Q: The target is a carboxypeptidase regulatory-like domain-containing protein from Pirellulaceae, possibly just one domain of it. Its sequence is: MLGCDSGPSLAQVTGTVTYQGKPLDKGTIVFEVSGTRSAFGTIENGQIVDVSTFKSGDGAPTGEARVAVNSYDDGGASVQQASPDGQNAPGGASRMVVGKSLIPAKYSNPATSDLQVTIQPGKNVVELDLAP
The binder is a 93-residue minibinder, and its starting sequence is: QNHFQPISPEFRKELIDEALKQVKSKSKKARRYKRALRRMKRAISKAKTDKQRIKVLEKYYRIFVKNGFEAKTPGAIKLNIYMSDDIRLFAAQ

Backbone model:
């Protein structure tokens, strides 16, 4: 109804993210549907919340979405996810602003994660269990 | 595609504010980033057309990337991706 013009159709997305059965305490999740802008959500206590594309909480475009997940700890020498060379997706953030990733790095990029979900009109509950 | 649709002005303000909130460092680089964020926020509030707005986003996106700001915090990464999407989608229309 509110999206009656030619913009992309959006749908609500909620759900869970676990790694080897254990809920991810915190992180971010991206839904990338070809031909549209990406949608971002927050992971809190394993729950996907606040998935947003154009406005806070408005959901994600419908369609086949490639998914990326980032999760990090608060500890160590870094504050956020870090890579030793600083050459990957975070581009030069170089270890002092990103904590250590809590999951395999392949999940941080929609192109390498091999995670895909179909987002349908209406409400979507997405359950992702990430493997090593 | 049919037409350009940017993120809402309110959401963009929220993204900038979150990026500002997440800057913990007191370094000169961090102060420059915060100043650039505040300047961008003001410049965007003055933009009256999509074209003007995109011009502001392009200016500050270059500043953020050139100085390595985009990879400092989750909020900075998120902000930069939404900015990049607006710029890219505007150019594609």
How does this starting design sit?

A: It uses two patches. In the binder's N-terminal loop, Gln5 and Ile7 pack on target Phe54, and Ser8 pairs with it backbone to backbone. Phe11, at the start of helix 1, packs around Phe54 and its neighbours Ser52, Lys55 and Ser56. From helix 4, Lys78, Ile81 and Tyr82 cover target Phe40, while Asp86 forms a salt bridge with target Arg37, and Leu89 packs on that arginine. These structures, and every gain or loss in binding discussed here, are computed, not measured.

Q: The first candidate carries Glu14→Arg/Gln22→Glu/Lys29→Leu, with 14 and 22 in helix 1 and 29 in helix 2. What happens?

A: It is predicted to bind about as well as the starting design, which stays the incumbent. Glu14 only grazes target Ser56; Arg14 hydrogen-bonds to it and forms a salt bridge with target Asp50. Leu29 touches target Met96 lightly, and position 22 has no steady contact either way. The pose shifts, and binder Pro74 loses its packing on target Tyr72, which may offset the new salt bridge.

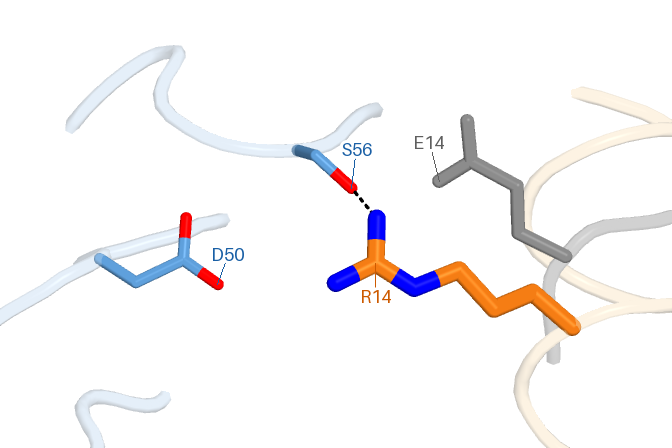
Glu14→Arg near target Asp50 and Ser56, with the old side chain gray, the new one orange and the target's residues blue. Each close-up shows one of several predicted models, with close polar atoms joined by dashes; the discussion ignores those that don't recur across predictions.

Q: Next is Gln5→Asn/Glu14→Ala/Glu70→Ser/Ala71→Leu. Residues 5, 70 and 71 are in loops. Does it help?

A: No, it comes out behind in the prediction. Asn5 still packs on target Phe54 and adds hydrogen bonds to Ser6 and Arg37, but Ala14 and Leu71 lose the light contacts their predecessors had. In the shifted pose, Ser8 gives up its backbone pairing with Phe54, and Phe11 leaves Ser52. Those losses probably outweigh the new bonds, though no single substitution can be blamed.

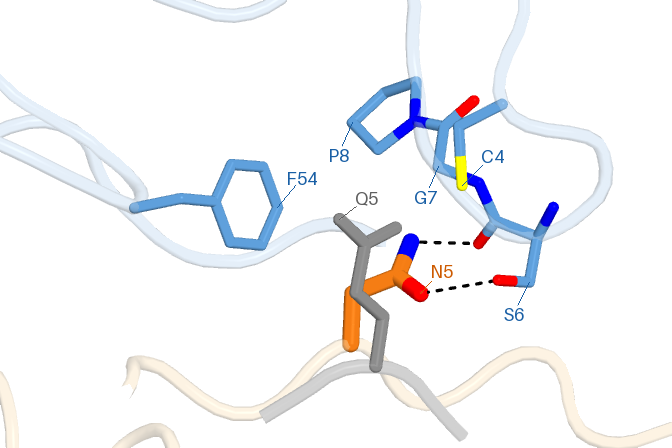
Gln5→Asn, with target Cys4, Ser6, Gly7, Pro8 and Phe54.

Q: What about Phe4→Tyr/Glu14→Arg/Lys29→Leu/Asn67→Pro, again on the starting design?

A: This candidate is predicted to bind more tightly and becomes the incumbent, with all four substitutions carried forward. Arg14 again reaches Asp50 and Ser56, a sensible match of opposite charges. Leu29 lightly touches target Val79, Arg95 and Met96, Tyr4 grazes Arg37, and Pro67 grazes Ala82. As the pose shifts, binder Tyr33 packs on Val79 and Thr73 on Ala77. The gain belongs to the set; nothing here isolates one member.

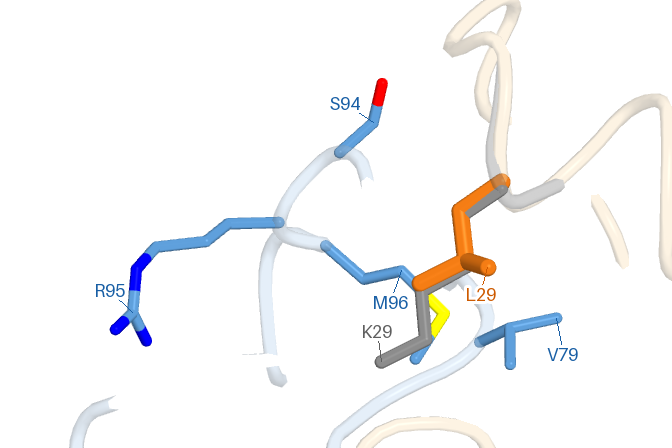
Lys29→Leu, with the old binder laid onto the new pose, near target Val79, Ser94, Arg95 and Met96.

Q: To that incumbent, add Gly68→Asp/Ala71→Leu/Ile77→Thr/Arg88→Gln, two loop positions and two in helix 4. Better or worse?

A: Far weaker binding is predicted, so the incumbent stands. Asp68, Thr77 and Gln88 all lose light contacts, while Leu71 trades target Val79 for Met96. Arg14 loses its hydrogen bond to Ser56 and Tyr33 its packing on Val79, yet Leu15 gains Phe40 and Phe11 gains Thr53. With gains and losses so mixed, the contacts don't explain so large a drop.

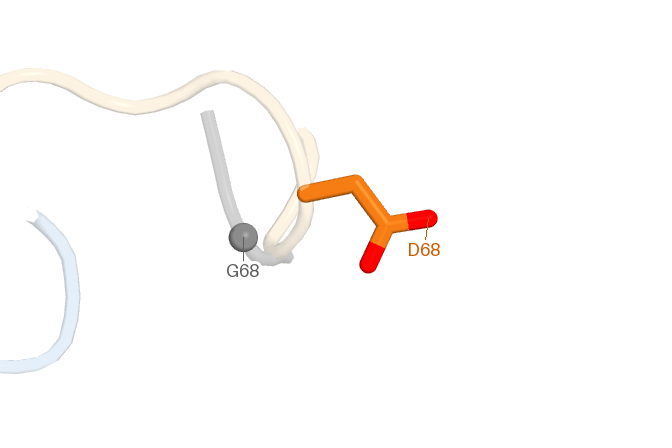
Gly68→Asp, with the old binder laid onto the new pose; no target residue is close enough to be drawn.

Q: Now Arg12→Lys/Gln22→Glu/Tyr82→Phe. Tyr82 is in helix 4 and in the incumbent hydrogen-bonds to the backbone of target Ser52. Can it lose its hydroxyl?

A: In this company, yes: the candidate comes out ahead in the prediction and is the new incumbent, keeping all three substitutions. Phe82 holds only target Phe40, giving up contacts with Arg37, Ser52 and Thr53. Elsewhere, Glu22 pairs with target Ala77 through its backbone, Lys72 packs on Val98, Ile77 on Asn70 and Lys78 on Thr28. These wider contacts may repay what Tyr82 gave, but the shares can't be separated.

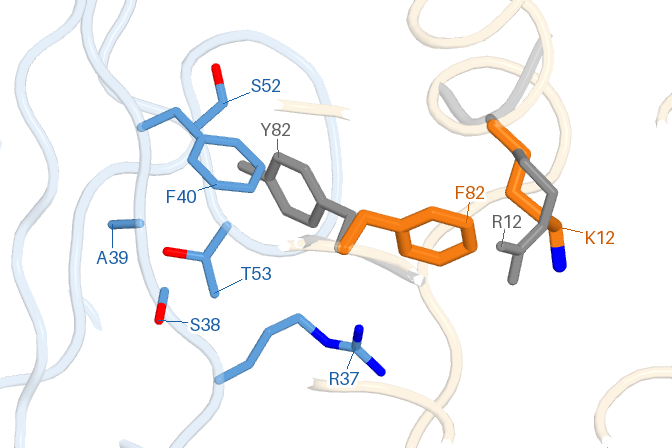
Tyr82→Phe and Arg12→Lys, with target Arg37, Ser38, Ala39, Phe40, Ser52 and Thr53.

Q: Leu29 now packs on target Val79 and Arg95. What does Leu29→Phe/Phe69→Ile do?

A: The prediction puts it far behind the incumbent, which is kept. Phe29 finds no steady contact, perhaps because the larger ring is harder to place there. Ile69 merely swaps a light touch on Met96 for one on Arg95. The pose also shifts at the other patch, where Gln5 loses its backbone bond to Arg37 and Ser8 its pairing with Phe54.

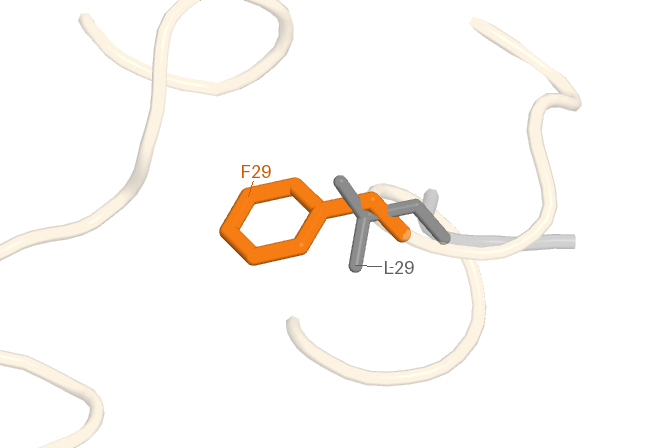
Leu29→Phe, with the old binder laid onto the new pose; no target residue is close enough to be drawn.

Q: And Arg14→Glu/Leu29→Phe/Tyr33→His, where 33 is also in helix 2?

A: Weaker binding is predicted, by a plain margin, and the incumbent remains. Glu14 keeps a hydrogen bond to target Ser56 but loses the salt bridge, as expected when an acid replaces a base near Asp50. Phe29 this time packs on Ser94, instead of Val79 and Arg95. Position 33 has no steady contact before or after. Ser8's pairing with Phe54 is lost as well.

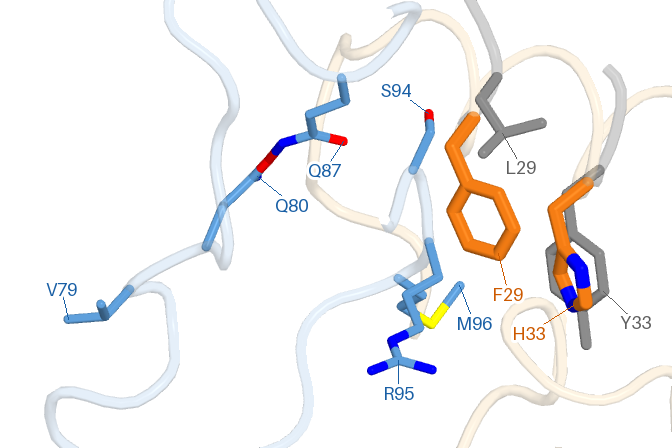
Leu29→Phe and Tyr33→His, with target Val79, Gln80, Gln87, Ser94, Arg95 and Met96.

Q: Consider Tyr33→Ile/Asp86→Pro. Asp86 is the helix 4 residue bridged to target Arg37. How does that fare?

A: Badly: the predicted binding is far weaker, and the incumbent stays. Pro86 still packs on Arg37 but has no charge to offer it, a likely part of the loss. Leu89 also lets go of Arg37, although Phe82 moves onto it. Position 33 again makes no steady contact in either form.

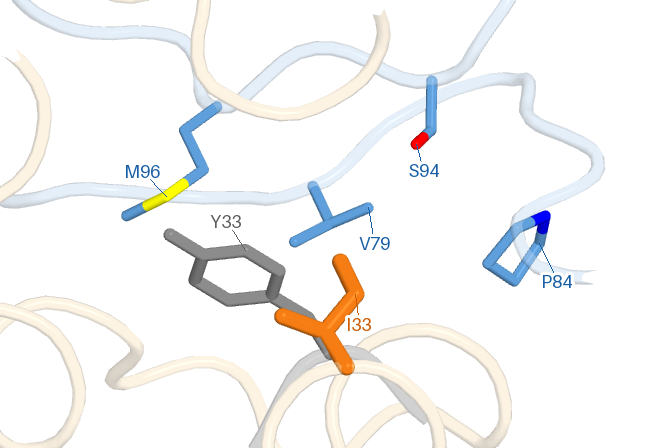
Tyr33→Ile, with target Val79, Pro84, Ser94 and Met96.

Q: Then Asn2→Ser/His3→Asp/Val23→Asn/Arg88→Pro, three loop positions and one in helix 4?

A: It lands far behind in the prediction, leaving the incumbent in place. In the incumbent, Asn2 and His3 graze target Ser6, Val23 packs on Ala77 and Arg88 grazes Thr36. The candidate has no dependable predicted placement on the target, so its new contacts can't be read, and the cause stays open.

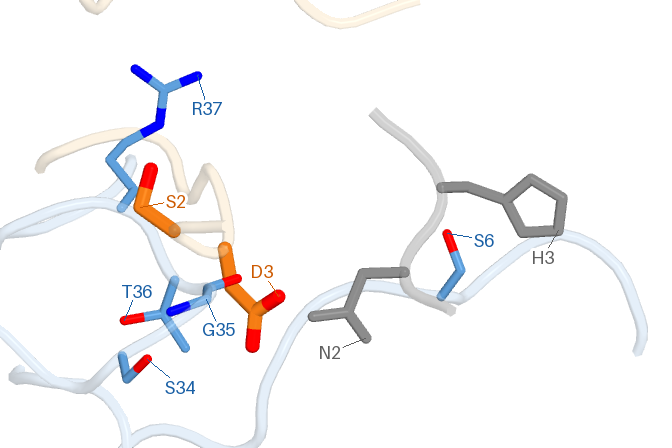
Asn2→Ser and His3→Asp, laid onto the earlier design's pose, near target Ser6, Ser34, Gly35, Thr36 and Arg37.

Q: What of Leu29→Ile/Arg62→Lys, with 62 in helix 3?

A: The candidate is predicted to bind more tightly, and both substitutions pass into a new incumbent. Ile29 leaves target Val79 but packs on Ser94, Arg95 and Met96, so a branched aliphatic side chain seems to suit this spot. Ile77 also gains target Thr28. Lys62, like Arg62, has no steady contact, though its contribution isn't tested separately.

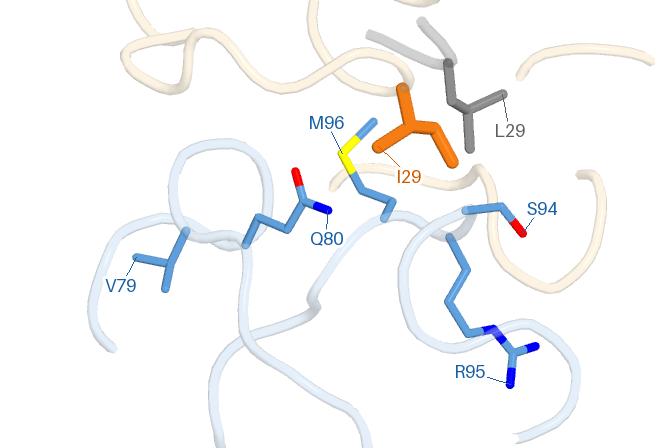
Leu29→Ile, with target Val79, Gln80, Ser94, Arg95 and Met96.

Q: Next, Leu15→Val/Pro67→Phe/Pro74→Leu/Ile77→Met. Leu15 packs on target Phe40, and Ile77 on Thr28, Asn70 and Tyr72. Is there a gain?

A: There isn't; much weaker binding is predicted, and the incumbent holds. Leu74 does gain packing on target Gly27, Asn70 and Tyr72. But Val15, a shorter side chain, no longer reaches Phe40, Met77 drops Thr28, and Phe67 loses a light touch on Arg95. Gly68 also loses its backbone pairing with Met96. Which substitution costs most is unknown.

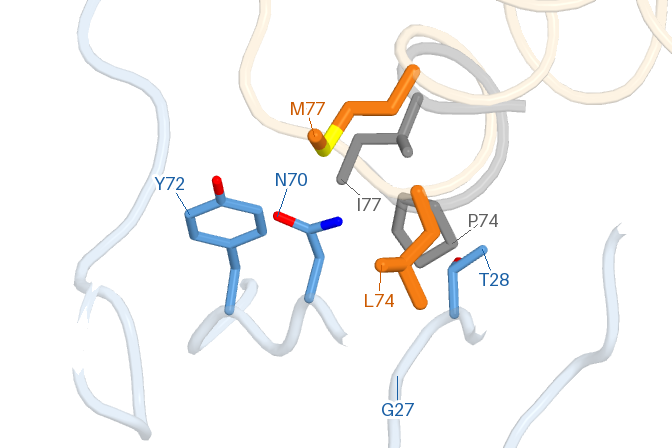
Ile77→Met and Pro74→Leu, with target Gly27, Thr28, Asn70 and Tyr72.

Q: How about Ser8→Arg/Leu89→Val?

A: The prediction places it far behind, so nothing changes in the incumbent. Arg8 keeps the backbone pairing with target Phe54, but its positive charge lies close to target Lys55, which probably counts against it. The smaller Val89 loses Thr36 and only brushes Arg37. Phe11 and Leu15 both come off Phe40 as the pose shifts.

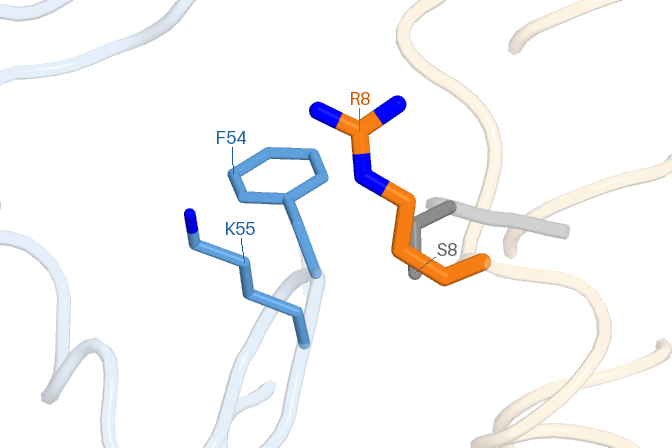
Ser8→Arg, with target Phe54 and Lys55.

Q: And Arg14→Thr/Ala71→Tyr/Ile77→Phe/Asp86→Tyr?

A: Again the predicted binding is much weaker, and the incumbent is retained. Thr14 and Tyr86 have no steady contact, so the salt bridges to target Asp50 and Arg37 are both gone, a plausible cost. Tyr71 packs on Val98, and Phe77 adds Val30 and Ser108 while losing Tyr72. The binder adopts a different pose, which blurs any residue-by-residue reading.

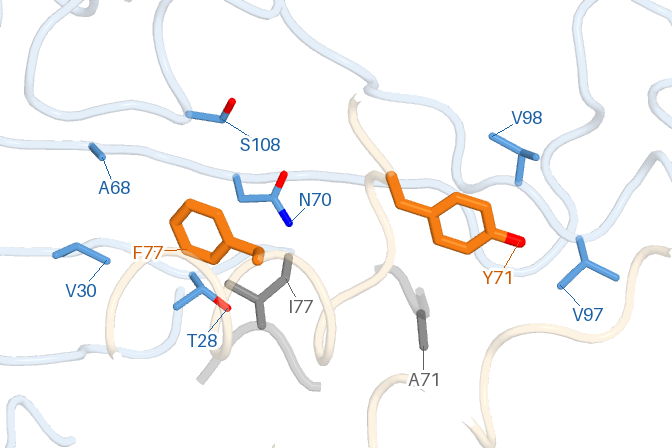
Ile77→Phe and Ala71→Tyr, with target Thr28, Val30, Ala68, Asn70, Val97, Val98 and Ser108.

Q: Try Tyr4→Asn/Leu89→Ile. Where does that land?

A: Behind the incumbent in the prediction, plainly but not drastically, so it isn't adopted. Asn4 gains a side-chain hydrogen bond to the backbone of target Gly35 and packs on Thr36. Ile89 keeps Arg37 but loses Thr36. Ile7 leaves Arg37, Ser8 loses its pairing with Phe54, and Phe11 leaves Phe40; together these may outweigh the polar gain.

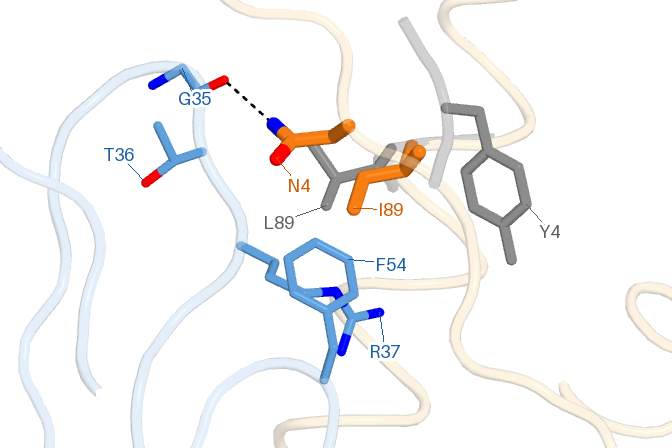
Tyr4→Asn and Leu89→Ile, with target Gly35, Thr36, Arg37 and Phe54.

Q: Phe11 now touches six target residues, from Phe40 to Ser56. What does Phe11→Tyr/Ile81→Thr do?

A: It is predicted to bind far more weakly, and the incumbent stays. Tyr11 keeps only target Phe54 and Lys55. Thr81, smaller and more polar than isoleucine, loses its packing on Val30 and Phe40, a likely cost at a greasy patch. Arg14's salt bridge and Ser8's backbone pairing disappear too, so the blame is shared.

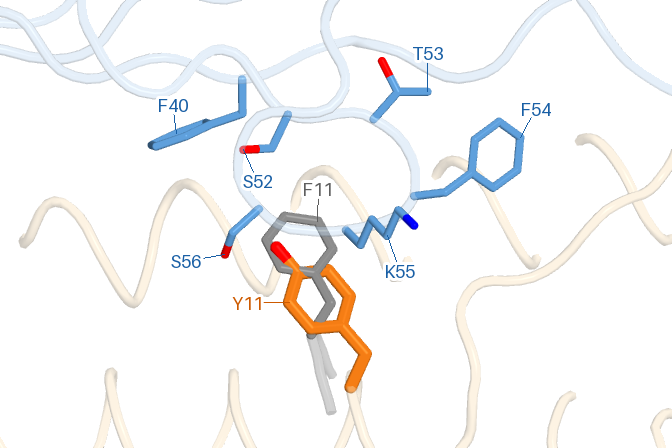
Phe11→Tyr, with target Phe40, Ser52, Thr53, Phe54, Lys55 and Ser56.

Q: With isoleucine back at 81, the next candidate is Asn2→Leu/Ile81→Gln. Does it do any better?

A: Not better than the incumbent: it comes out behind in the prediction and is dropped. Leu2 gains packing on target Gly35, and Gln81 keeps Phe40 but loses Val30, where a polar side chain is probably a poorer match. Arg14 loses its salt bridge with Asp50, leaving binder Glu18 near that same negative charge.

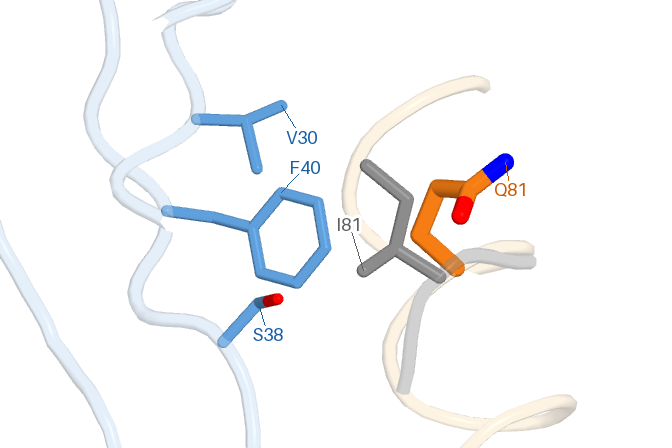
Ile81→Gln, with target Val30, Ser38 and Phe40.

Q: What about Asn2→Ser/Gln5→Tyr/Ile7→Phe/Ile29→Glu?

A: Predicted binding falls a long way, and the incumbent is unchanged. Tyr5 still packs on target Phe54 but loses the backbone bond to Arg37; Phe7 loses both Arg37 and Phe54. Glu29 keeps only Met96, and an acid is likely a poor partner for that nonpolar side chain. The backbone pairings of Ser8 and Gly68 go as well.

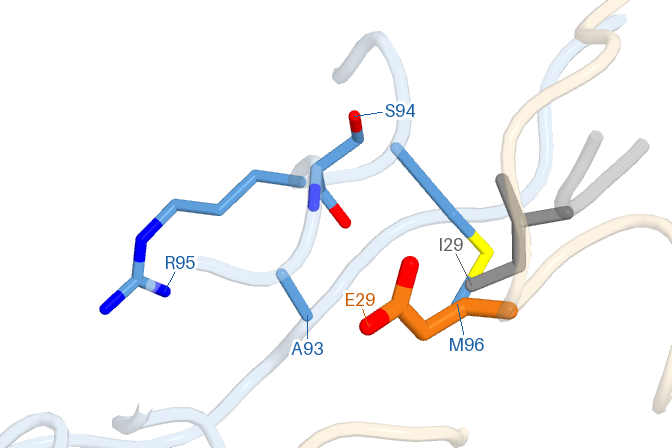
Ile29→Glu, with target Ala93, Ser94, Arg95 and Met96.

Q: And Ser8→Asp/Ala71→Pro/Lys72→Asn, all in loops?

A: This one also falls far behind in the prediction, so the incumbent stands. Asp8 loses the pairing with target Phe54, and Pro71 loses a light touch on Met96. Asn72, shorter than lysine, keeps Val98 but not Tyr72. Phe11 leaves Phe40 and Ser56 in the shifted pose; the separate effects can't be told apart.

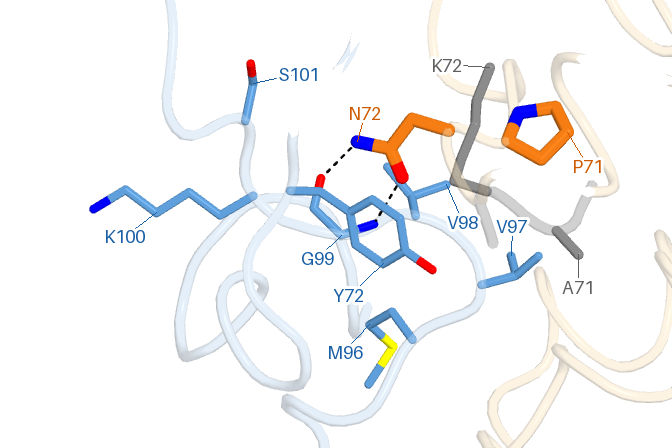
Lys72→Asn and Ala71→Pro, with target Tyr72, Met96, Val97, Val98, Gly99, Lys100 and Ser101.

Q: That was the last candidate. Which design is best overall?

A: The incumbent set by Leu29→Ile/Arg62→Lys, predicted to bind far more tightly than the starting design. It also carries Phe4→Tyr, Arg12→Lys, Glu14→Arg, Gln22→Glu, Asn67→Pro and Tyr82→Phe. Its sequence is: QNHYQPISPEFKKRLIDEALKEVKSKSKIARRYKRALRRMKRAISKAKTDKQRIKVLEKYYKIFVKPGFEAKTPGAIKLNIFMSDDIRLFAAQ

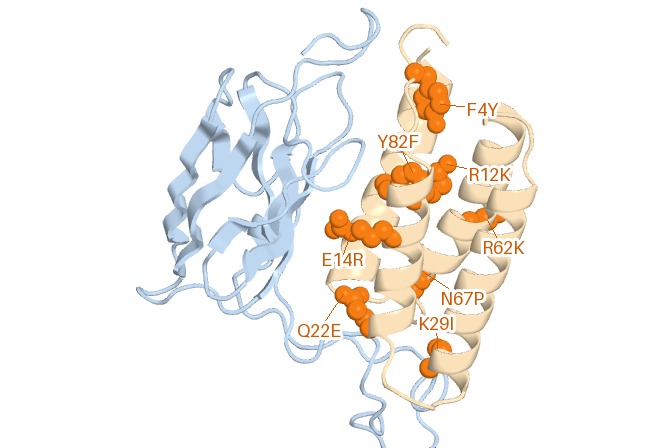
The whole final complex, target pale blue and binder pale orange, with the side chains that differ from the start as orange spheres.

Q: So what does this target want from a binder?

A: The predictions favor a greasy core against target Phe40 and Phe54, framed by matched charges. Phe11, Leu15 and Ile81 supply much of that core; smaller or more polar replacements appear only in candidates that fall behind. Leu89 does best as leucine over target Thr36 and Arg37, and Ile77 as isoleucine beside Thr28, Asn70 and Tyr72.

At 29, facing Ser94, Arg95 and Met96, a medium aliphatic side chain is favored, isoleucine over leucine; phenylalanine trails in both of its candidates, and glutamate in its one. For charge, the predictions favor a base at 14 for target Asp50 and an acid at 86 for Arg37. In the loop, a small, neutral Ser8 paired with Phe54's backbone looks worth keeping, with no added positive charge near Lys55.

Hold all this with some doubt. Every candidate combines substitutions, so these are patterns, not isolated effects, and whether any of these designs really binds is unknown.